Mutating a nanobody against diaminobutyrate--2-oxoglutarate aminotransferase

The target was diaminobutyrate--2-oxoglutarate aminotransferase from a Gammaproteobacteria bacterium: MLVTSGLTADDIVACFDQLFSQRFNVRLRGGGEEPLFRPAREGEMAEIQFRADYPASALHEVAHWCLAGRKRHRYEDFGYWYIPHRTAEEQNRFEAVEIKPQALEWIFADAAGVPFRVSSDDVCQLPNARFSARVAEAKVLLEQQLPNRAQQFFNELKAQRQQKAMGLKACEQLRFGPPNAMSLNKQDKEGRP

The starting nanobody, numbered sequentially along its chain, was: QVQLQESGGGLVQPGGSLRLSCAASGSDGDFLAAGWYRQAPGKQREQVATILSSGRTNYADSVKGRFTISRDNAKNTVYLQMNSLKPEDTAVYYCNAYGVSSDGWIETSWGQGTQVTVSS

Backbone model:
């Protein structure tokens, strides 16, 4: 609540890599056009790729990674049990695949000071209010007991946000000087219109 | 722009009761969830109780059976009934609420907190 600036995608990458890269032989990287998990190969670490440089996209992919078992099968899990029919029960099963990752992303976003949006695109034509309520329920439950990797990442995000806020305040105090001092670009939450 | 204001805190003996209130103003009052968190000195803020738009409730293990969250939609107010209070319940209690915009953005509101002290 007290931190005024949120983490950037680069900050989030640093948090992830510092915490997990050596232990899990995996790294987090932006610049992709589509999110993707690329398994390790030929002396290269496995890679979690998120879209462009968006902090929210980085958090979303880490959320999926934290919830996945030893395999990352985002499209596989999504496609194998899904039936493109409109029964309410089948739609609820499909939504449950995305509800937990978004709930966890929300928890990470709170820790990182990043704005969070519930994505309706994972369930075409569904009312946003119903899906949003399901994500909120999952968030409340997950906050009670985060999975181990998620708890570690959450703690690291909070620590880095506090450190960044303290560093920015110290830097601004040290920079007080002549009238020609630079103005800095804001690095607050991702772009709201 | 929603503002949340807590009240009902105070000093109480172990075994006593308090009822906290969280009034929302400046809003149409449609929240996905609302709840109470607490922060003891030197500790991180922790979830105490939440109530979802469906009416379903959730509680931290440490308060189950002793605390009850409820909501009065007509008054746009969320309550926390706290019974059988213990010294370890001493904390600043914050209410919060989660709203959502038509574009799906989560809008989180927090109150400024109310002190609860359980001491003999």
């Amino acid at each position: 609540m007290l931190v005024t600036s949120g983490l950037t995608a680069d900050d989030i990458v640093a948090c992830f890599d510092q915490l997990f890269s050596q232990r899990f032989n995996v790294r987090l990287r932006g610049g992709g056009e589509e999110p993707l998990f690329r398994p390790a190969r030929e002396g290269e670490m496995a890679e979690i790729q998120f879209r462009a440089d968006y902090p929210a996209s980085a958090l979303h992919e880490v959320a999926h990674w934290c919830l996945a078992g030893r395999k990352r099968h985002r499209y596989e899990d999504f496609g194998y049990w899904y039936i493109p029919h409109r029964t309410a029960e089948e739609q609820n099963r499909f939504e449950a695949v995305e509800i937990k990752p978004q709930a966890l992303e929300w928890i990470f976003a709170d820790a990182a000071g990043v704005p969070f949006r519930v994505s309706s695109d994972d369930v075409c034509q569904l009312p946003n209010a119903r899906f949003s309520a399901r994500v909120a329920e999952a968030k409340v439950l997950l906050e009670q007991q985060l999975p181990n990797r998620a708890q570690q990442f959450f703690n690291e995000l909070k620590a880095q946000r506090q450190q960044k806020a303290m560093g920015l305040k110290a830097c601004e105090q040290l920079r007080f000087g002549p009238p020609n001092a630079m103005s800095l670009n804001k690095q607050d939450k991702e772009g709201r219109p | 722009q929603v503002q949340l204001q807590e009240s009902g805190g105070g000093l109480v003996q172990p075994g006593g009761s308090l009822r906290l209130s969280c009034a929302a103003s400046g809003s149409d009052g449609d929240f996905l969830a609302a709840g109470w968190y607490r922060q003891a000195p030197g500790k991180q803020r922790e979830q105490v109780a939440t109530i979802l738009s469906s009416g379903r409730t959730n509680y931290a293990d440490s308060v189950k059976g002793r605390f009850t969250i409820s909501r009065d939609n007509a008054k746009n107010t969320v309550y926390l009934q706290m019974n059988s209070l213990k010294p370890e319940d001493t904390a600043v209690y914050y209410c919060n609420a989660y709203g959502v915009s038509s574009d799906g953005w989560i809008e989180t509101s927090w109150g400024q907190g109310t002190q609860v002290t359980v001491s003999s």

All structures and binding effects here were predicted from modelled interfaces, and none was measured.

Introduced into the starting design, our first parent, L52K+I106L produced a large loss in predicted binding. In the parent, Leu52 in CDR2 lay against the target's Glu137, while Ile106 in CDR3 nestled against the target's Trp106, Phe116 and Val118 and made a backbone hydrogen bond with Phe116. The candidate could not be placed reliably, and either mutation might have been responsible.

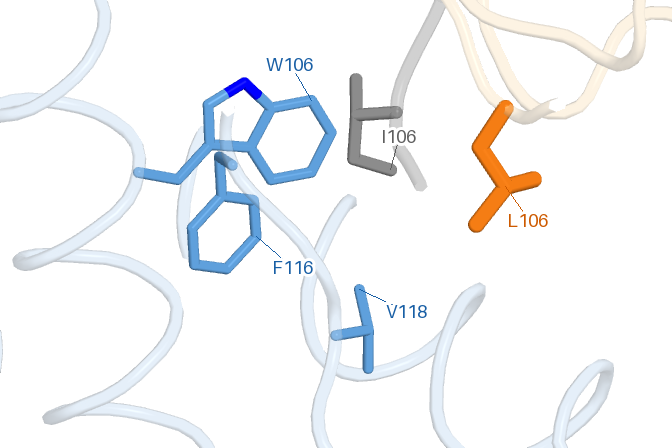
I106L overlaid on the parent's pose near Trp106, Phe116 and Val118, with the old side chain gray, the new one orange and target residues blue. Each close-up shows one of several predicted models, with close polar atoms joined by dashes; only those that persist from model to model count as bonds in the text.

In the Y98K+W105L candidate, predicted recognition of the target was far poorer. Both positions are in CDR3. Tyr98 had rested on the target's Trp106 and hydrogen-bonded to its Lys139, and Trp105 had covered target residues Pro115, Phe116 and Arg117. No convincing pose emerged. A lysine facing Lys139 might be repelled, but this pair could not separate that effect from losing the tryptophan.

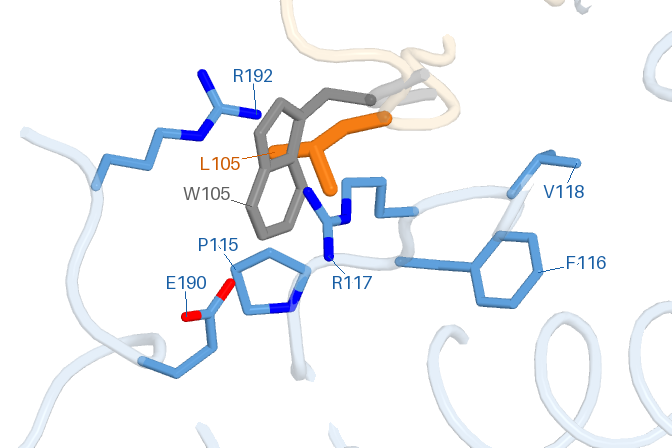
W105L overlaid on the parent's pose near target residues Pro115, Phe116, Arg117 and Val118.

In the presence of G104A, modelled binding appeared greatly diminished. Gly104 in CDR3 had formed a backbone hydrogen bond with the target's Val118, and with alanine the complex became uncertain. Perhaps this close approach left no room for a methyl group, or required a backbone shape that glycine adopts most easily.

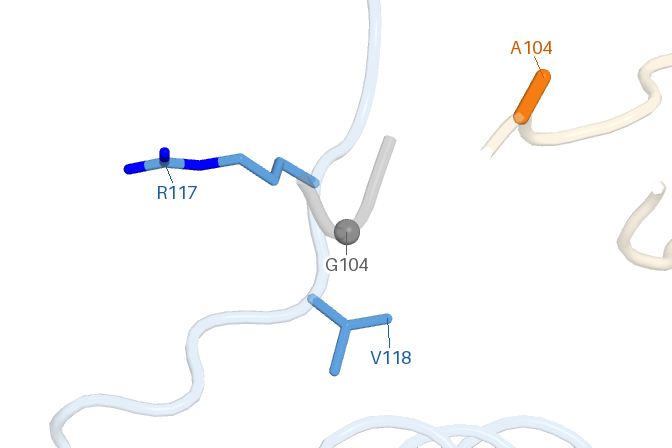
G104A overlaid on the parent's pose near the target's Arg117 and Val118.

R56H+Y98T produced essentially no net change in predicted binding, and we kept the parent. In CDR2, Arg56 had formed a salt bridge with the target's Glu137, whereas histidine made no lasting contact. Thr98 still touched the target's Trp106 but lacked the hydrogen bond to Lys139. The pose shifted, and the binder's Gln47 and Thr50 let go of target residues Glu143 and Val140, respectively. These losses did not explain why the candidate held level.

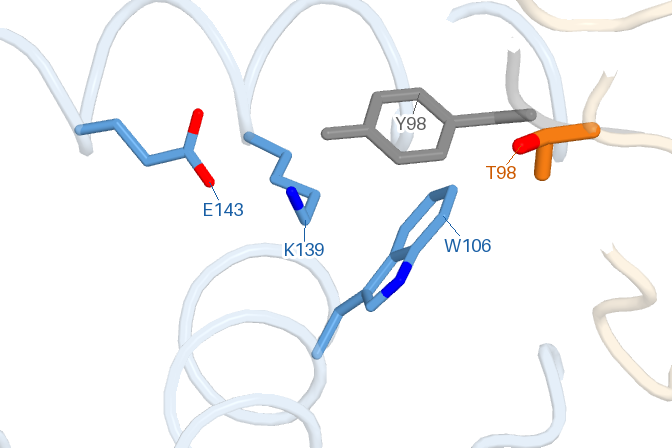
Y98T with the target's Trp106, Lys139 and Glu143.

With L32R, computed recognition was much poorer. Leu32 in CDR1 had sat against Ser132, Ala133 and Ala136 on a target helix, and the arginine candidate had no dependable pose. That patch of small, uncharged side chains probably suited a compact hydrophobic partner and offered nothing to balance a positive charge.

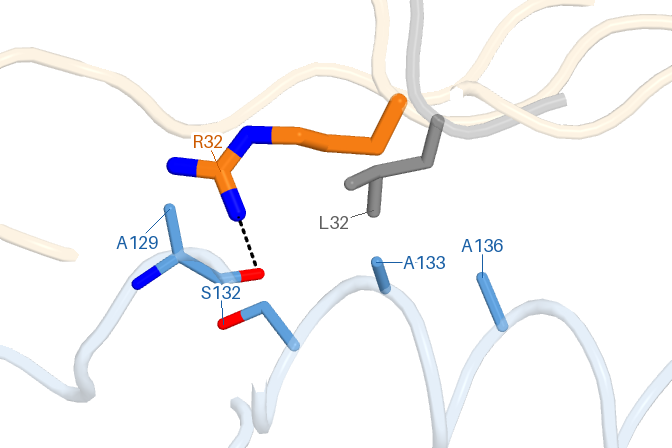
L32R with the target's Ala129, Ser132, Ala133 and Ala136.

In the presence of L52Q+D103E, predicted binding appeared sharply diminished. Leu52 had leaned on the target's Glu137, and Asp103 in CDR3 had only grazed its Arg117. Again, no pose was trustworthy. Both polar replacements of Leu52 had now accompanied large losses, suggesting a preference for a nonpolar side chain, although neither was tested alone.

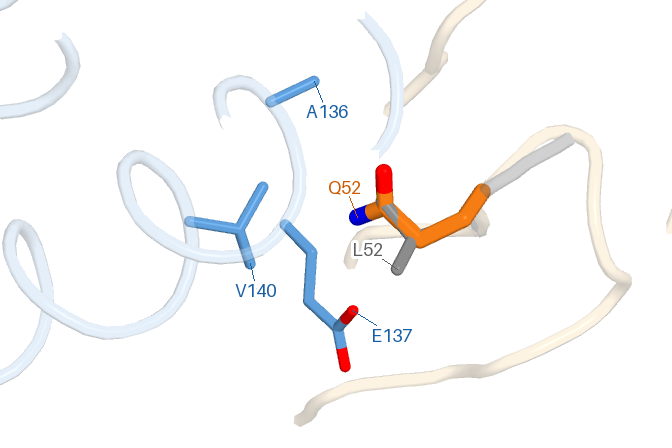
L52Q overlaid on the parent's pose near the target's Ala136, Glu137 and Val140.

Introduced into the parent, Y59N produced a loss in predicted binding. Tyr59 in CDR2 had just brushed the target's Gln144, and asparagine made no persistent contact. So faint a contact hardly explained the loss; the ring may have helped support the nanobody itself.

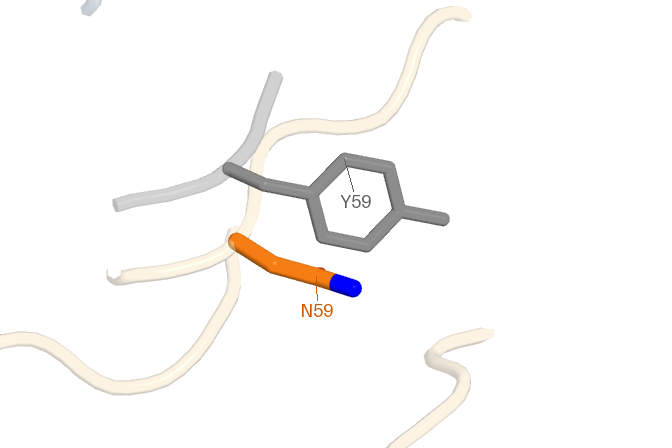
Y59N, with no target residue close enough to be drawn.

In the V100L+W105L candidate, predicted recognition was better, and it became the parent. In CDR3, Val100 had scarcely reached the target's Ser132, while the longer leucine packed against it. Leu105 kept to the target's Arg117, giving up tryptophan's broader coverage, and the binder's Asp103 gained a salt bridge to that arginine. Neither mutation could take sole credit. Since W105L was tolerated here, suspicion for the earlier Y98K+W105L loss moved toward the lysine.

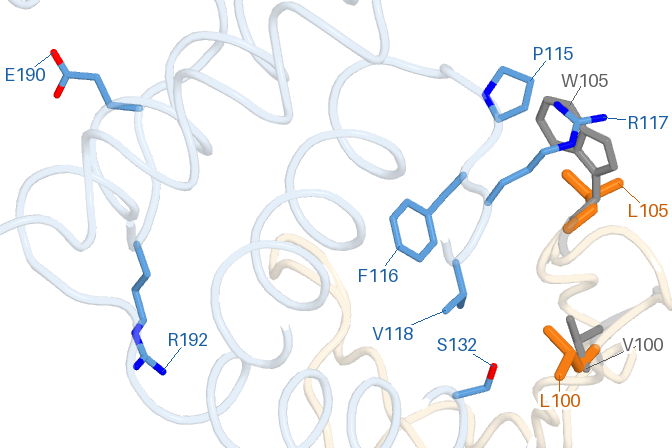
V100L+W105L with target residues including Pro115, Phe116, Arg117 and Ser132.

In the presence of D103G, modelled binding appeared greatly diminished. Glycine removed the carboxylate that had paired with the target's Arg117, and the candidate could not be positioned with confidence. This single mutation suggested that the salt bridge mattered, though a more flexible loop could also have contributed.

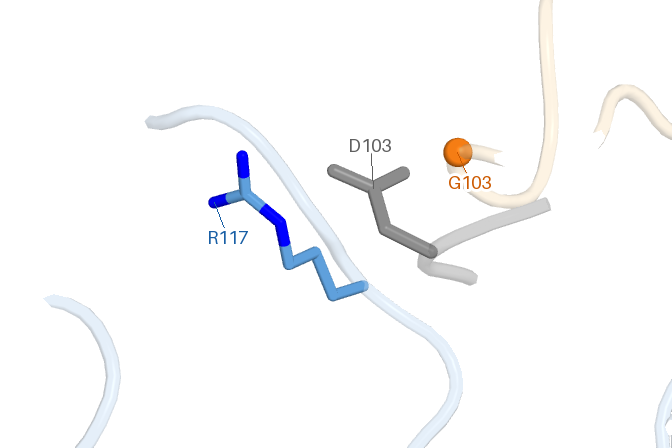
D103G overlaid on the parent's pose near the target's Arg117.

D103L+G104A produced a large loss in predicted binding and left no reliable pose. It removed the charge facing the target's Arg117 and altered the glycine whose backbone bonded to its Val118. The result agreed with the earlier single mutations at each position, without showing which mattered more.

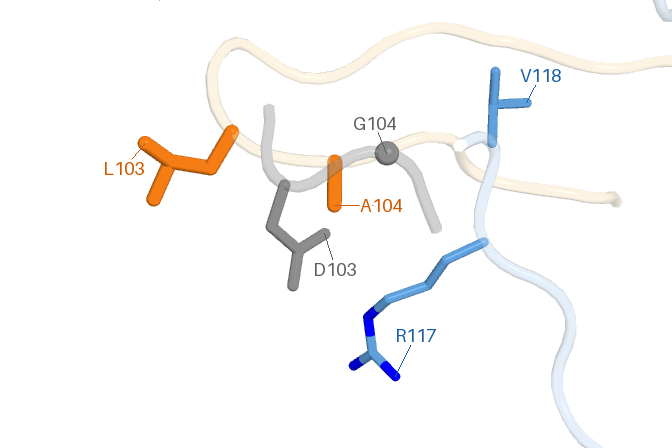
D103L+G104A overlaid on the parent's pose near the target's Arg117 and Val118.

With S101G, computed recognition was better, and we carried the mutation forward. Neither serine nor glycine at this CDR3 position made steady contact with the target, so contacts did not explain the gain. Glycine may have let the loop settle more easily into its bound shape.

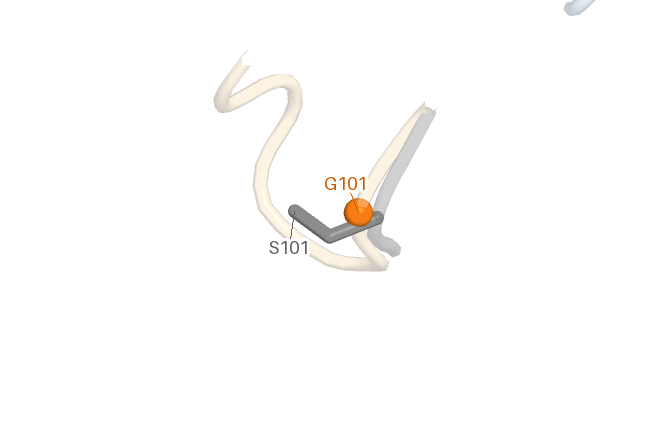
S101G, with no target residue near enough to be shown.

In the presence of R56H+L105M, predicted binding appeared diminished. His56 only skimmed the target's Glu137, where arginine had formed a salt bridge. Leu105 was by now in only light contact with target residues Pro115, Phe116 and Arg117, and methionine settled onto Pro115. The lost salt bridge was a plausible cause, but R56H had earlier appeared in a candidate that held level, so the blame remained uncertain.

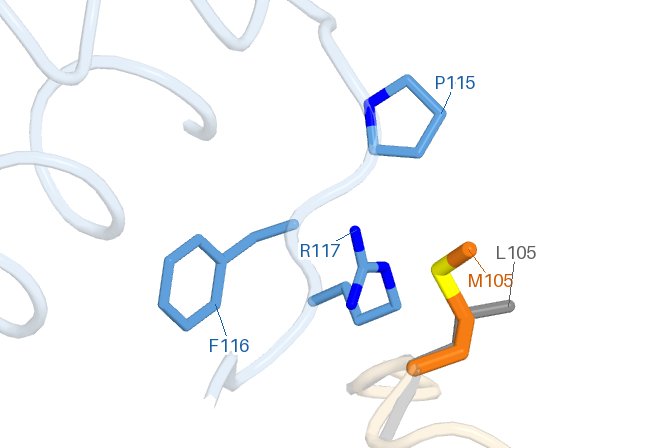
L105M with the target's Pro115, Phe116 and Arg117.

Introduced into the parent, Y98W+D103N produced a loss in predicted binding. Trp98 spread across the target's Trp106, Ala136, Lys139 and Val140 but lacked tyrosine's hydrogen bond to Lys139. Asn103 kept a backbone hydrogen bond to the target's Arg117, and the binder's Ser102 added another, but the salt bridge was gone. Framework residues Tyr37 and Gln47 also lost their hydrogen bonds to the target's Glu143. The broader packing apparently did not make up for these polar losses.

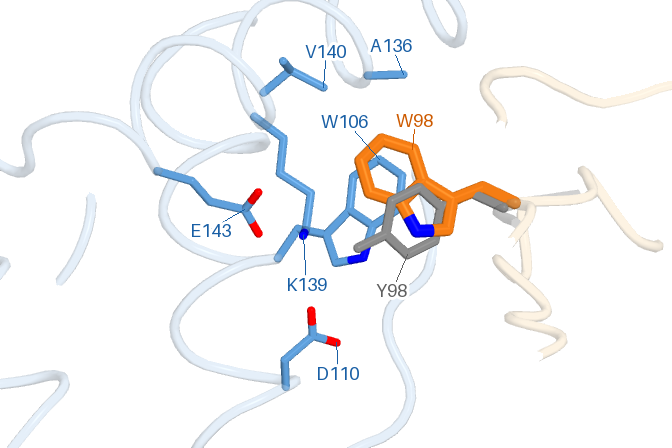
Y98W with target residues including Trp106, Ala136, Lys139, Val140 and Glu143.

In the L52F candidate, predicted recognition was better, and it became the parent. Phenylalanine retained leucine's contact with the target's Glu137 and reached its Val140 too, while the binder's Ser54 gained a hydrogen bond to Glu137. In exchange, the binder lost Gln47's bond to Glu143, Asn58's packing on Val140 and Asp103's backbone bond to Arg117. The larger nonpolar ring probably covered this helix face better, consistent with the losses that accompanied lysine and glutamine.

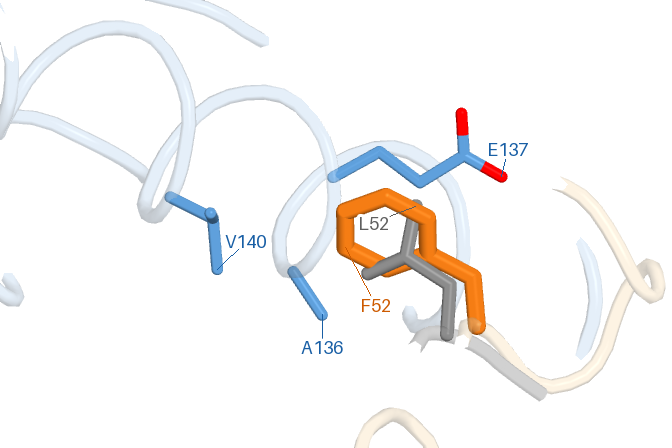
L52F with the target's Ala136, Glu137 and Val140.

In the presence of N58I, modelled binding appeared essentially unaffected, and the parent stayed. Asn58 in CDR2 had hydrogen-bonded to the target's Gln144, whereas isoleucine lay against its Val140 and Leu141. The binder's Tyr37 and Phe52 gained packing on Glu143 and Ala136, respectively, and Tyr59 gained a backbone hydrogen bond to Gln144, but Ser54 lost its bond to Glu137. The gains and losses seemed to cancel.

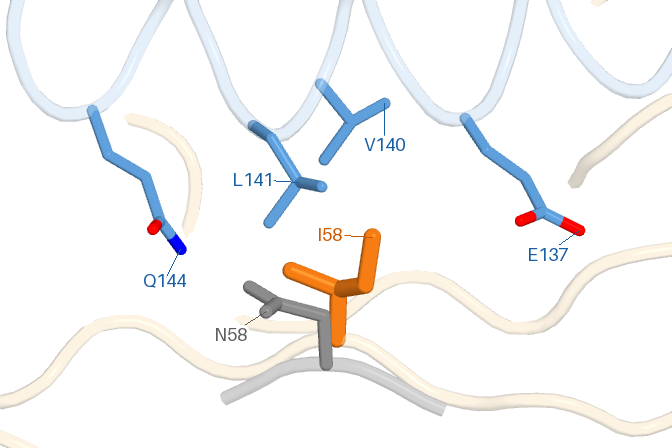
N58I with the target's Glu137, Val140, Leu141 and Gln144.

The best design therefore carried L52F+V100L+S101G+W105L. Its interface was confidently modelled, and its predicted binding was far better than that of the starting nanobody.

Its sequence was: QVQLQESGGGLVQPGGSLRLSCAASGSDGDFLAAGWYRQAPGKQREQVATIFSSGRTNYADSVKGRFTISRDNAKNTVYLQMNSLKPEDTAVYYCNAYGLGSDGLIETSWGQGTQVTVSS

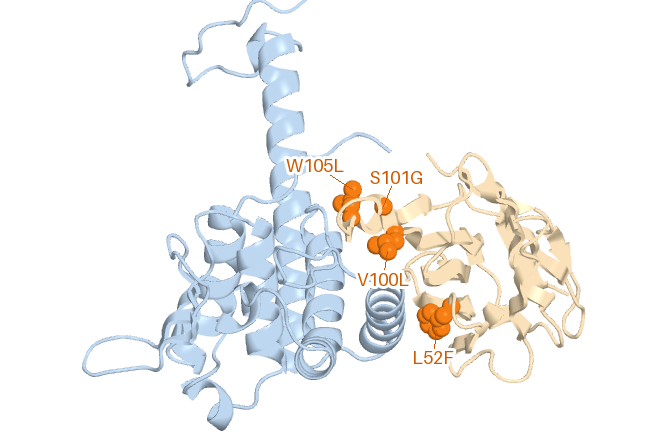
The final complex, with the target pale blue, the binder pale orange and side chains that differ from the start as orange spheres.

So what did this target want? Along its loop, the predictions favored a CDR3 with Asp103 paired to Arg117, Gly104 bonded to the backbone of Val118, and Ile106 holding the backbone of Phe116 while filling a hydrophobic patch. Glycine was preferred to serine at binder position 101, and leucine sufficed at 105 alongside Leu100.

Along the target's helices, the predictions favored nonpolar side chains: Leu32 over Ser132, Ala133 and Ala136, Leu100 against Ser132, and Phe52 across Glu137 and Val140. Polar contacts surrounded them, with the binder's Ser54 and Arg56 meeting Glu137, Tyr98 meeting Lys139, Tyr37 meeting Glu143, and Gln47 and Asn58 meeting Gln144. Position 58 also accepted a hydrophobic residue.

The clearest changes to avoid, on these predictions, were arginine at binder position 32, asparagine at 59, glycine at 103 and alanine at 104. Polar residues at 52, lysine at 98 and other replacements of Asp103 also looked unfavorable, though they were seen only in paired mutations.